Q: The target is the putative Se/S carrier protein-like domain-containing protein from Aminipila, possibly a single domain of it: MRKKVVKLIITFADTEQAIACEKKCQEAGIGERLIPVPGQISAGCGLAWKSDVHQKEKIKAFFDKNQVQYEELYEVYLFERCANNEM

The starting nanobody, numbered sequentially, is: QVQLVESGGGLVQPGGSLRLSCAASGITSSIEIMGWYRQAPGKQRELVARSYNERITYYADSVKGRFTISRDNDKSTVYLQMNSLKPEDTAVYYCNIIEFFDGGDEEDESWGQGTQVTVSS

Computed backbone of the complex, before any changes:
């Protein structure tokens, strides 16, 4: 069974920007993790920062204050498999 | 369905080394993120190391320089080499895999059962 969720996905111009973002966000407890860029956003390779869509303004303010470089922000539906009630 | 079985835990003296293994079966994705987490009694589970791809790896500051995550050629087994072990490394260590499908629009997260690592004199 899979669940449809809305996520905030931040893309980067290169891997170096993605790694720098991860380090700063992990230290600050912002967002979730890097993921491969979802195909609905780009057909290419790369990593993106996944976060709760409701933290969009908080994340944008954090990026500005901490000089985190990024390419673009997207709000997209993703699917997550979840455990059903198990016996 | 992905199933993960950890092994390699045990009792070791401070300064010692252990190599954890995580045998995976049922991986059907071509893109996956693999990691090791640990949980000490009374603490929250914490990320120890994560491999995003062959080039990009994350390590928690507490283990950086001491632990190394790796994967075998057929990508069915993931390892955590733990060197210079300290009492604070004592925890149950869990393997984690996140598979990505449909061009990354769908993910499926799987966990192992855990293996105990105890660092004590």

A: All structures and binding effects here come from computation, not measurement.

Q: Round one gives the binder leucine in place of Tyr58, aspartate in place of Gly103 and glutamate in place of Asp108. Which is predicted to bind more tightly, variant or starting design?

A: The starting design, which remains the working design. Its Tyr58 rests against target Glu22 and Gln26, Gly103 makes a backbone hydrogen bond with target Gly39, and Asp108 pairs with target Arg81. The variant cannot be placed reliably, so the cause is unclear.

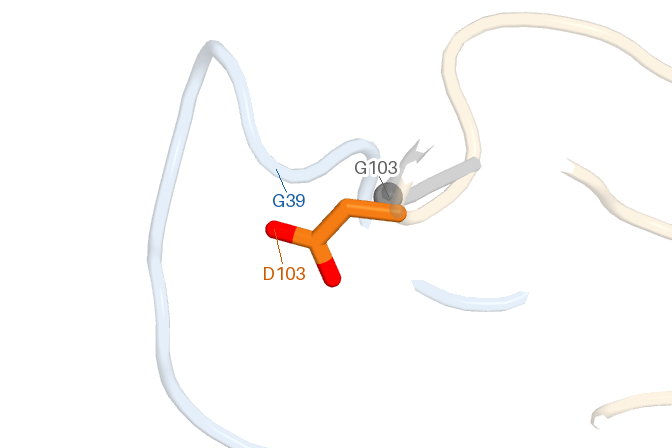
Aspartate in place of Gly103 near target Gly39, with the old side chain gray, the new orange and target residues blue. Each close-up shows one of several predicted models, with close polar atoms joined by dashes; the text counts only contacts that most of the models share.

Q: True or false: aspartate in place of Ile98, in the binder's CDR3 loop, weakens predicted binding.

A: True. Ile98 lies against target Arg33, and the variant has no dependable pose. Although aspartate could pair with arginine, this spot may need nonpolar bulk more than charge.

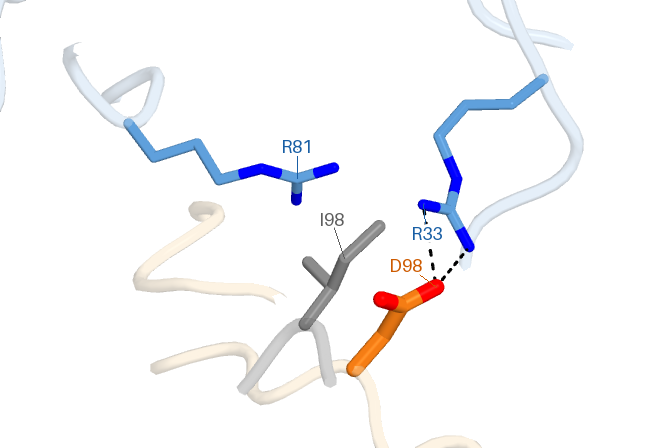
Aspartate in place of Ile98, with target Arg33 and Arg81.

Q: Describe predicted binding with glycine in place of Tyr58 and serine in place of Glu106.

A: It is far weaker than the working design's, with no trustworthy pose. Glycine removes the binder's ring beside target Glu22 and Gln26, while serine lacks the charge behind Glu106's salt bridges to target Arg2 and Arg81. Either loss could matter.

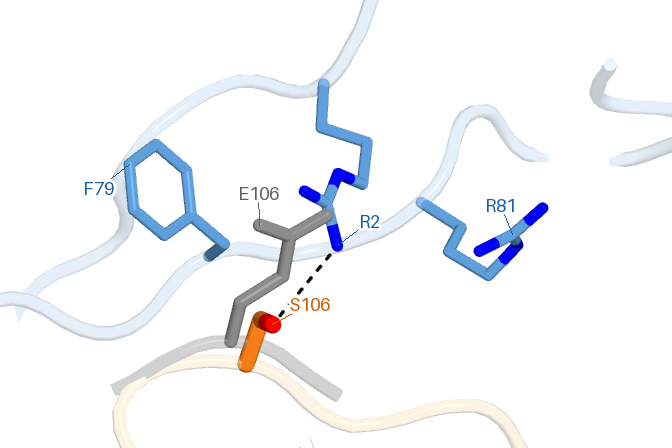
Serine in place of Glu106, with target Arg2, Phe79 and Arg81.

Q: Can a variant with glutamine in place of Tyr52, threonine in place of Ile56 and tyrosine in place of Ile98 out-bind the working design?

A: No, it is predicted to fall far short. Binder Tyr52 and Ile56, in CDR2, cover a largely hydrophobic target patch including Ile19, Leu34 and Leu47. Smaller, more polar residues may cover it poorly, though the pose is uncertain and tyrosine could also crowd target Arg33.

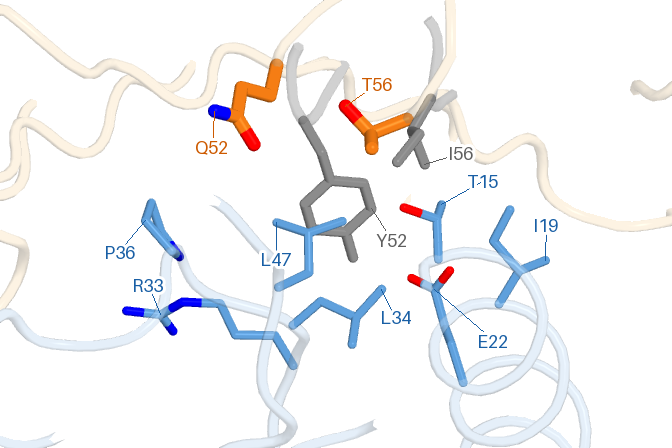
Glutamine in place of Tyr52 and threonine in place of Ile56, overlaid on the earlier pose near target Ile19, Glu22, Leu34 and Leu47.

Q: I'm tempted to skip phenylalanine in place of Tyr52. Would I miss a better binder?

A: No, predicted binding is about the same, so Tyr52 stays. Phenylalanine loses the hydrogen bond to target Glu22 and the packing with Leu34, but keeps target Leu47 and reaches Pro36. Binder Asp105 also gains a hydrogen bond to target Gly39. The hydroxyl seems dispensable here.

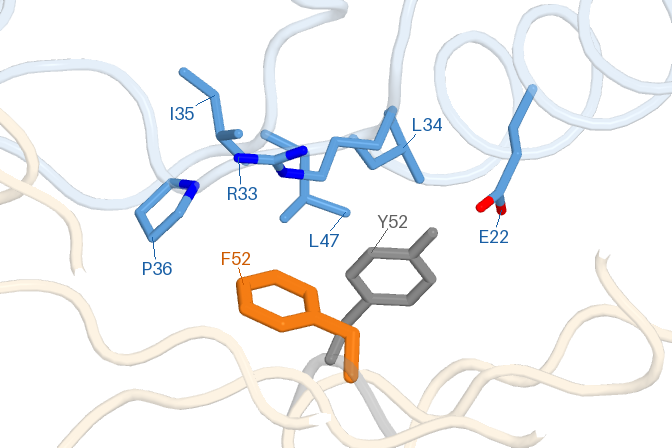
Phenylalanine in place of Tyr52, with target Glu22, Leu34, Pro36 and Leu47.

Q: With valine in place of Tyr52, arginine in place of Ile56 and tyrosine in place of Asp102, do we lose affinity?

A: Yes, predicted affinity falls sharply, and no reliable pose emerges. The binder loses a ring and gains a charge at the hydrophobic patch, and gives up Asp102's salt bridge to target Arg2. Their effects cannot be separated.

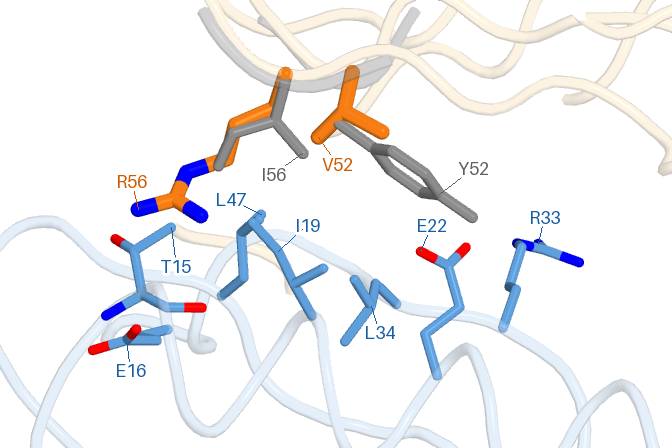
Valine in place of Tyr52 and arginine in place of Ile56, overlaid on the earlier pose near target Thr15, Ile19, Glu22 and Leu47.

Q: Take leucine in place of Ile56 and glutamate in place of Phe101. Which does the prediction favor, variant or working design?

A: The working design, by far; the variant's placement is unresolved. Leucine is hydrophobic too, but its branching may fit target Thr15, Ile19 and Leu47 differently. Binder Phe101 lies against target Arg81, where a charge may be no substitute for a ring.

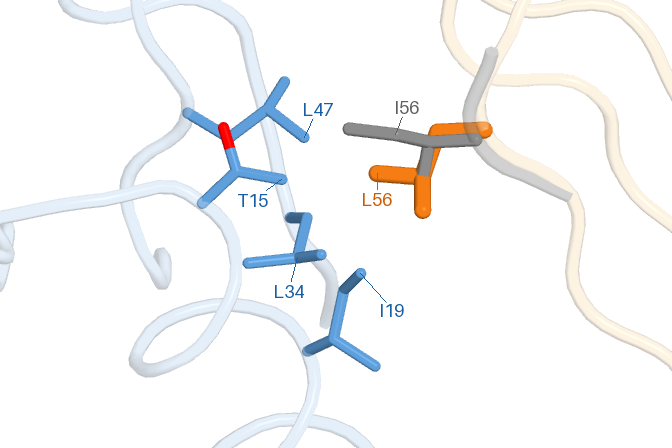
Leucine in place of Ile56, overlaid on the earlier pose near target Thr15, Ile19 and Leu47.

Q: True or false: glycine in place of Arg55, in CDR2, weakens predicted binding.

A: False; it is about equal, and Arg55 stays. Neither residue touches the target consistently, which probably explains the tie.

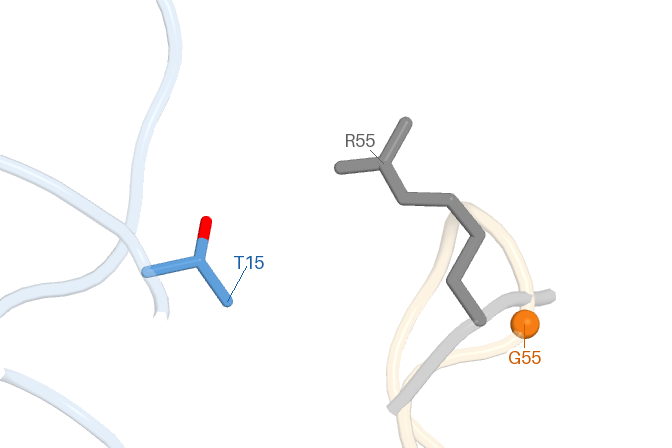
Glycine in place of Arg55, with target Thr15.

Q: Describe predicted binding with tyrosine in place of Gly104 and aspartate in place of Glu106.

A: It is tighter, and this becomes the working design. Binder Gly104 only grazed the target, whereas tyrosine lies against target Arg2, Phe79 and Arg81 and hydrogen-bonds to Arg2. The shorter Asp106 loses its predecessor's reach to Arg2 but hydrogen-bonds to the Arg81 backbone. The pose shifts, and binder Arg50 leaves target Arg33 for a salt bridge with Glu22. The added ring plausibly helps, but neither replacement is tested alone.

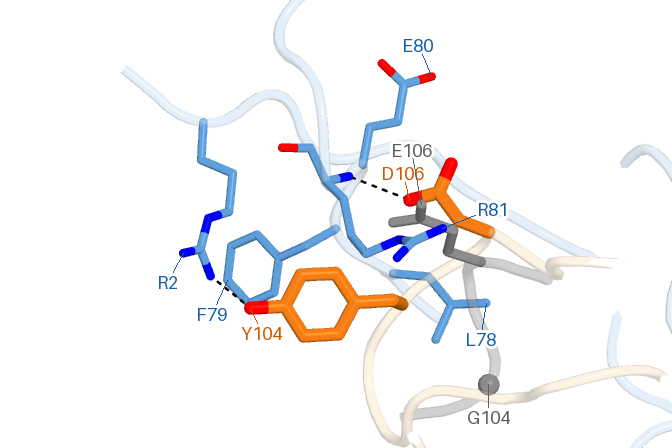
Tyrosine in place of Gly104 and aspartate in place of Glu106, with the old binder overlaid on the new pose near target Arg2, Phe79 and Arg81.

Q: Can alanine in place of Thr57, leucine in place of Asp105 and arginine in place of Glu107 together beat that design?

A: No, predicted binding is far weaker, without a credible pose. Binder Thr57 only brushes target Ile19, but Asp105 pairs with target Lys7 and Lys50, and Glu107 with Arg33 and Lys50. Removing both acids and adding a positive charge probably sets up repulsion.

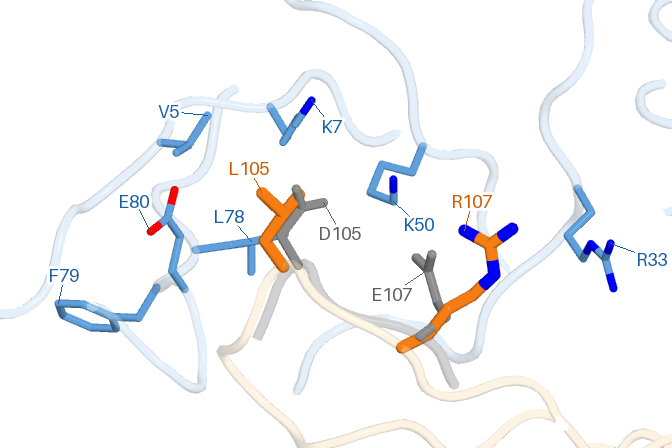
Leucine in place of Asp105 and arginine in place of Glu107, with target Lys7, Arg33 and Lys50.

Q: Would I miss a better binder by dropping a variant with valine in place of Ile98, glycine in place of Tyr104 and threonine in place of Asp105?

A: No, predicted binding declines steeply. Glycine removes the ring against target Arg2, Phe79 and Arg81, valine offers less bulk at target Arg33, and threonine cannot form salt bridges. With the pose uncertain, none can be singled out.

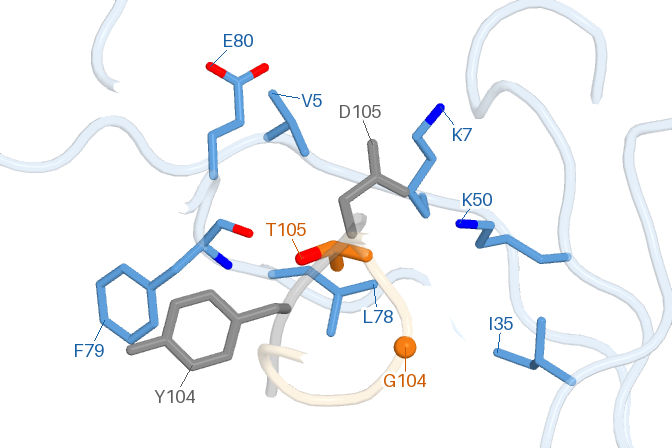
Glycine in place of Tyr104 and threonine in place of Asp105, overlaid on the earlier pose near target Lys7, Lys50 and Phe79.

Q: With tryptophan in place of both Phe101 and Glu109, do we lose affinity?

A: Yes, heavily in the prediction. Binder Phe101 rests on target Arg81, while Glu109 just skims target Arg33. The larger rings may not fit, but there is no reliable pose to show it.

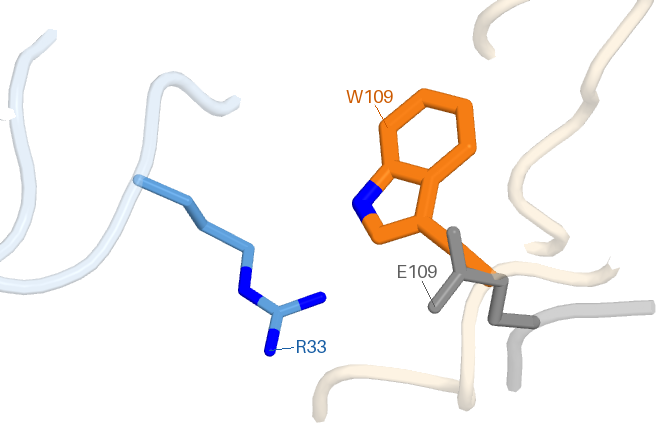
Tryptophan in place of Glu109, with target Arg33.

Q: Compare arginine in place of Tyr58 with the working design. Which is predicted to bind more tightly?

A: The arginine variant, which is carried forward. Binder Tyr58 by now packs only against target Ile19. Arginine keeps that contact, lies along target Lys23, forms a salt bridge with Glu22 and hydrogen-bonds to Gln26. Its long chain and charged tip seem well matched to this helix.

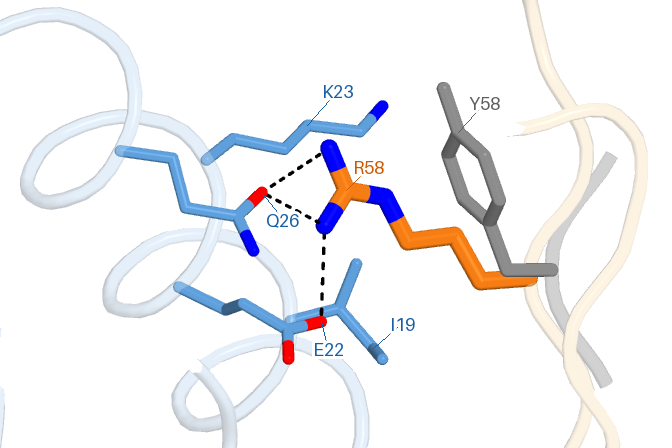
Arginine in place of Tyr58, with target Ile19, Glu22, Lys23 and Gln26.

Q: True or false: giving the binder leucine in place of Ile31, arginine in place of Glu32 and threonine in place of Asp105 weakens predicted binding.

A: False; it improves, and all three join the working design. In CDR1, Leu31 keeps the contact with target Pro36, and position 32 still has no lasting contact. Thr105 trades salt bridges for a hydrogen bond to target Lys50, keeps the backbone bond to Phe79 and removes a negative charge beside Glu80. That relief may help, although binder Arg58 loses its bond to target Gln26 and the credit cannot be divided. Threonine's tolerance here suggests its earlier setback came from the accompanying replacements.

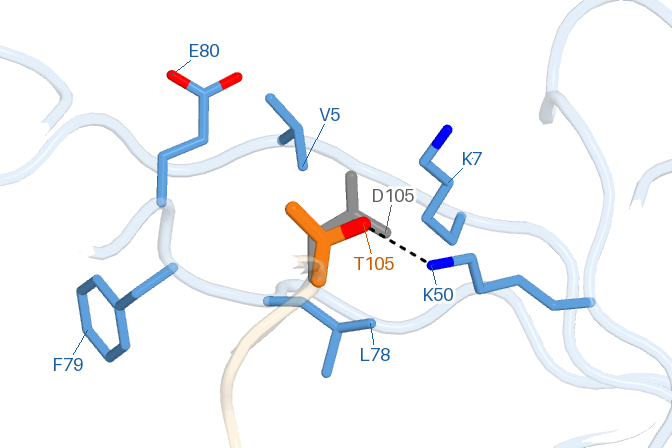
Threonine in place of Asp105, with target Val5, Lys50, Leu78, Phe79 and Glu80.

Q: Describe predicted binding with arginine in place of Phe100 and glycine in place of Phe101.

A: It is far weaker, and the pose shifts. Binder Phe100 covers target Arg33, Ile35 and Pro36; arginine keeps only Pro36, while hydrogen-bonding to the backbone of target Val37 and Gly44. Glycine loses the contact with target Arg81. The new bonds apparently cannot repay the lost aromatic packing.

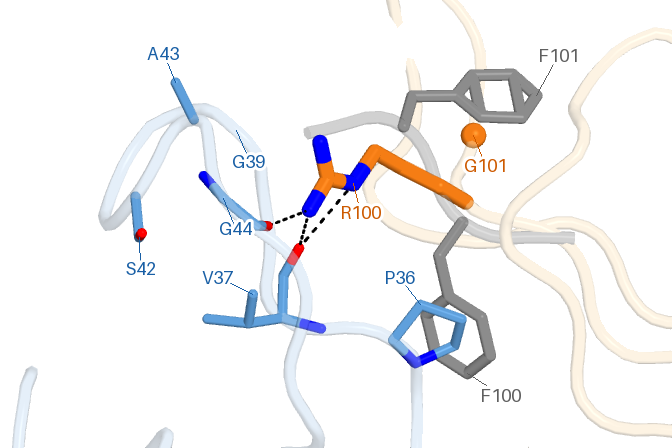
Arginine in place of Phe100 and glycine in place of Phe101, with the old binder overlaid on the new pose near target Pro36, Val37 and Gly44.

Q: Can glutamine in place of Arg55 with serine in place of Asp106 out-bind the working design?

A: No, it is predicted to fall well short. Gln55 merely grazes target Cys45. Ser106 loses aspartate's packing and hydrogen bond with target Arg81, and binder Gly103 loses its backbone bond to target Phe79. Serine is the likelier cause, since position 55 tolerated glycine earlier.

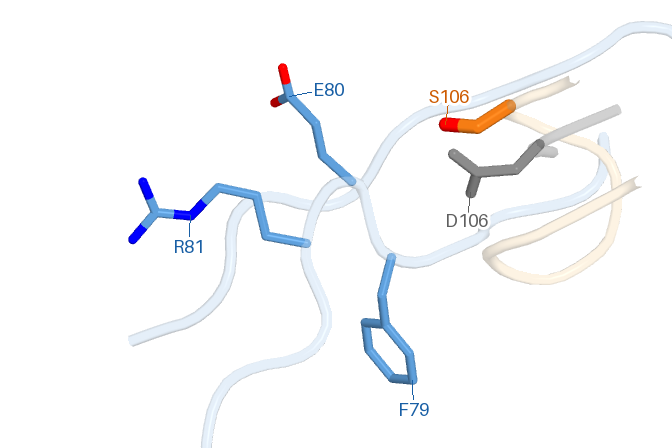
Serine in place of Asp106, with target Phe79, Glu80 and Arg81.

Q: Which design is best overall?

A: The one carrying Leu31, Arg32, Arg58, Tyr104, Thr105 and Asp106. It has a confidently modelled interface and is predicted to bind far better than the start: QVQLVESGGGLVQPGGSLRLSCAASGITSSLRIMGWYRQAPGKQRELVARSYNERITRYADSVKGRFTISRDNDKSTVYLQMNSLKPEDTAVYYCNIIEFFDGYTDEDESWGQGTQVTVSS

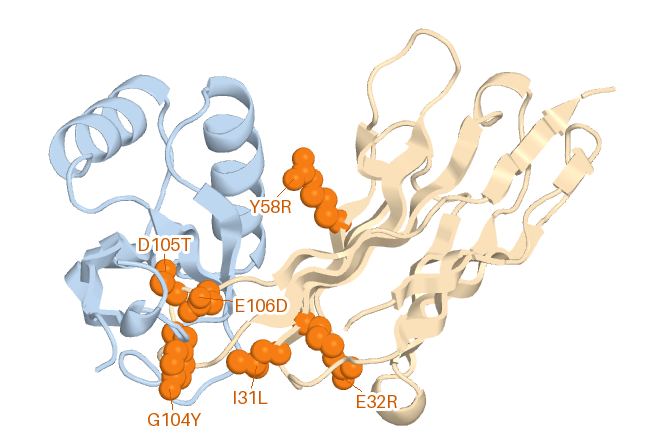
The final complex, target pale blue and binder pale orange, with side chains that differ from the start as orange spheres.

Q: What does this target want from a binder?

A: In CDR2, the predictions favor an aromatic ring at 52 and isoleucine at 56 against the hydrophobic patch around target Leu47, with arginines at 50 and 58 pairing with target Glu22.

In CDR3, they favor isoleucine at 98, phenylalanine at 100 over target Ile35 and Pro36, and rings at 101 and 104 against target Arg81. Small, polar threonine suits 105, where the backbone bonds to target Phe79. Acids at 106 through 109 complement target Arg33, Lys50 and Arg81.

They disfavor aspartate at 98 and, on evidence from combined replacements, stripping away the aromatic rings, serine at 106, positive charge at 107 and tryptophans at 101 and 109.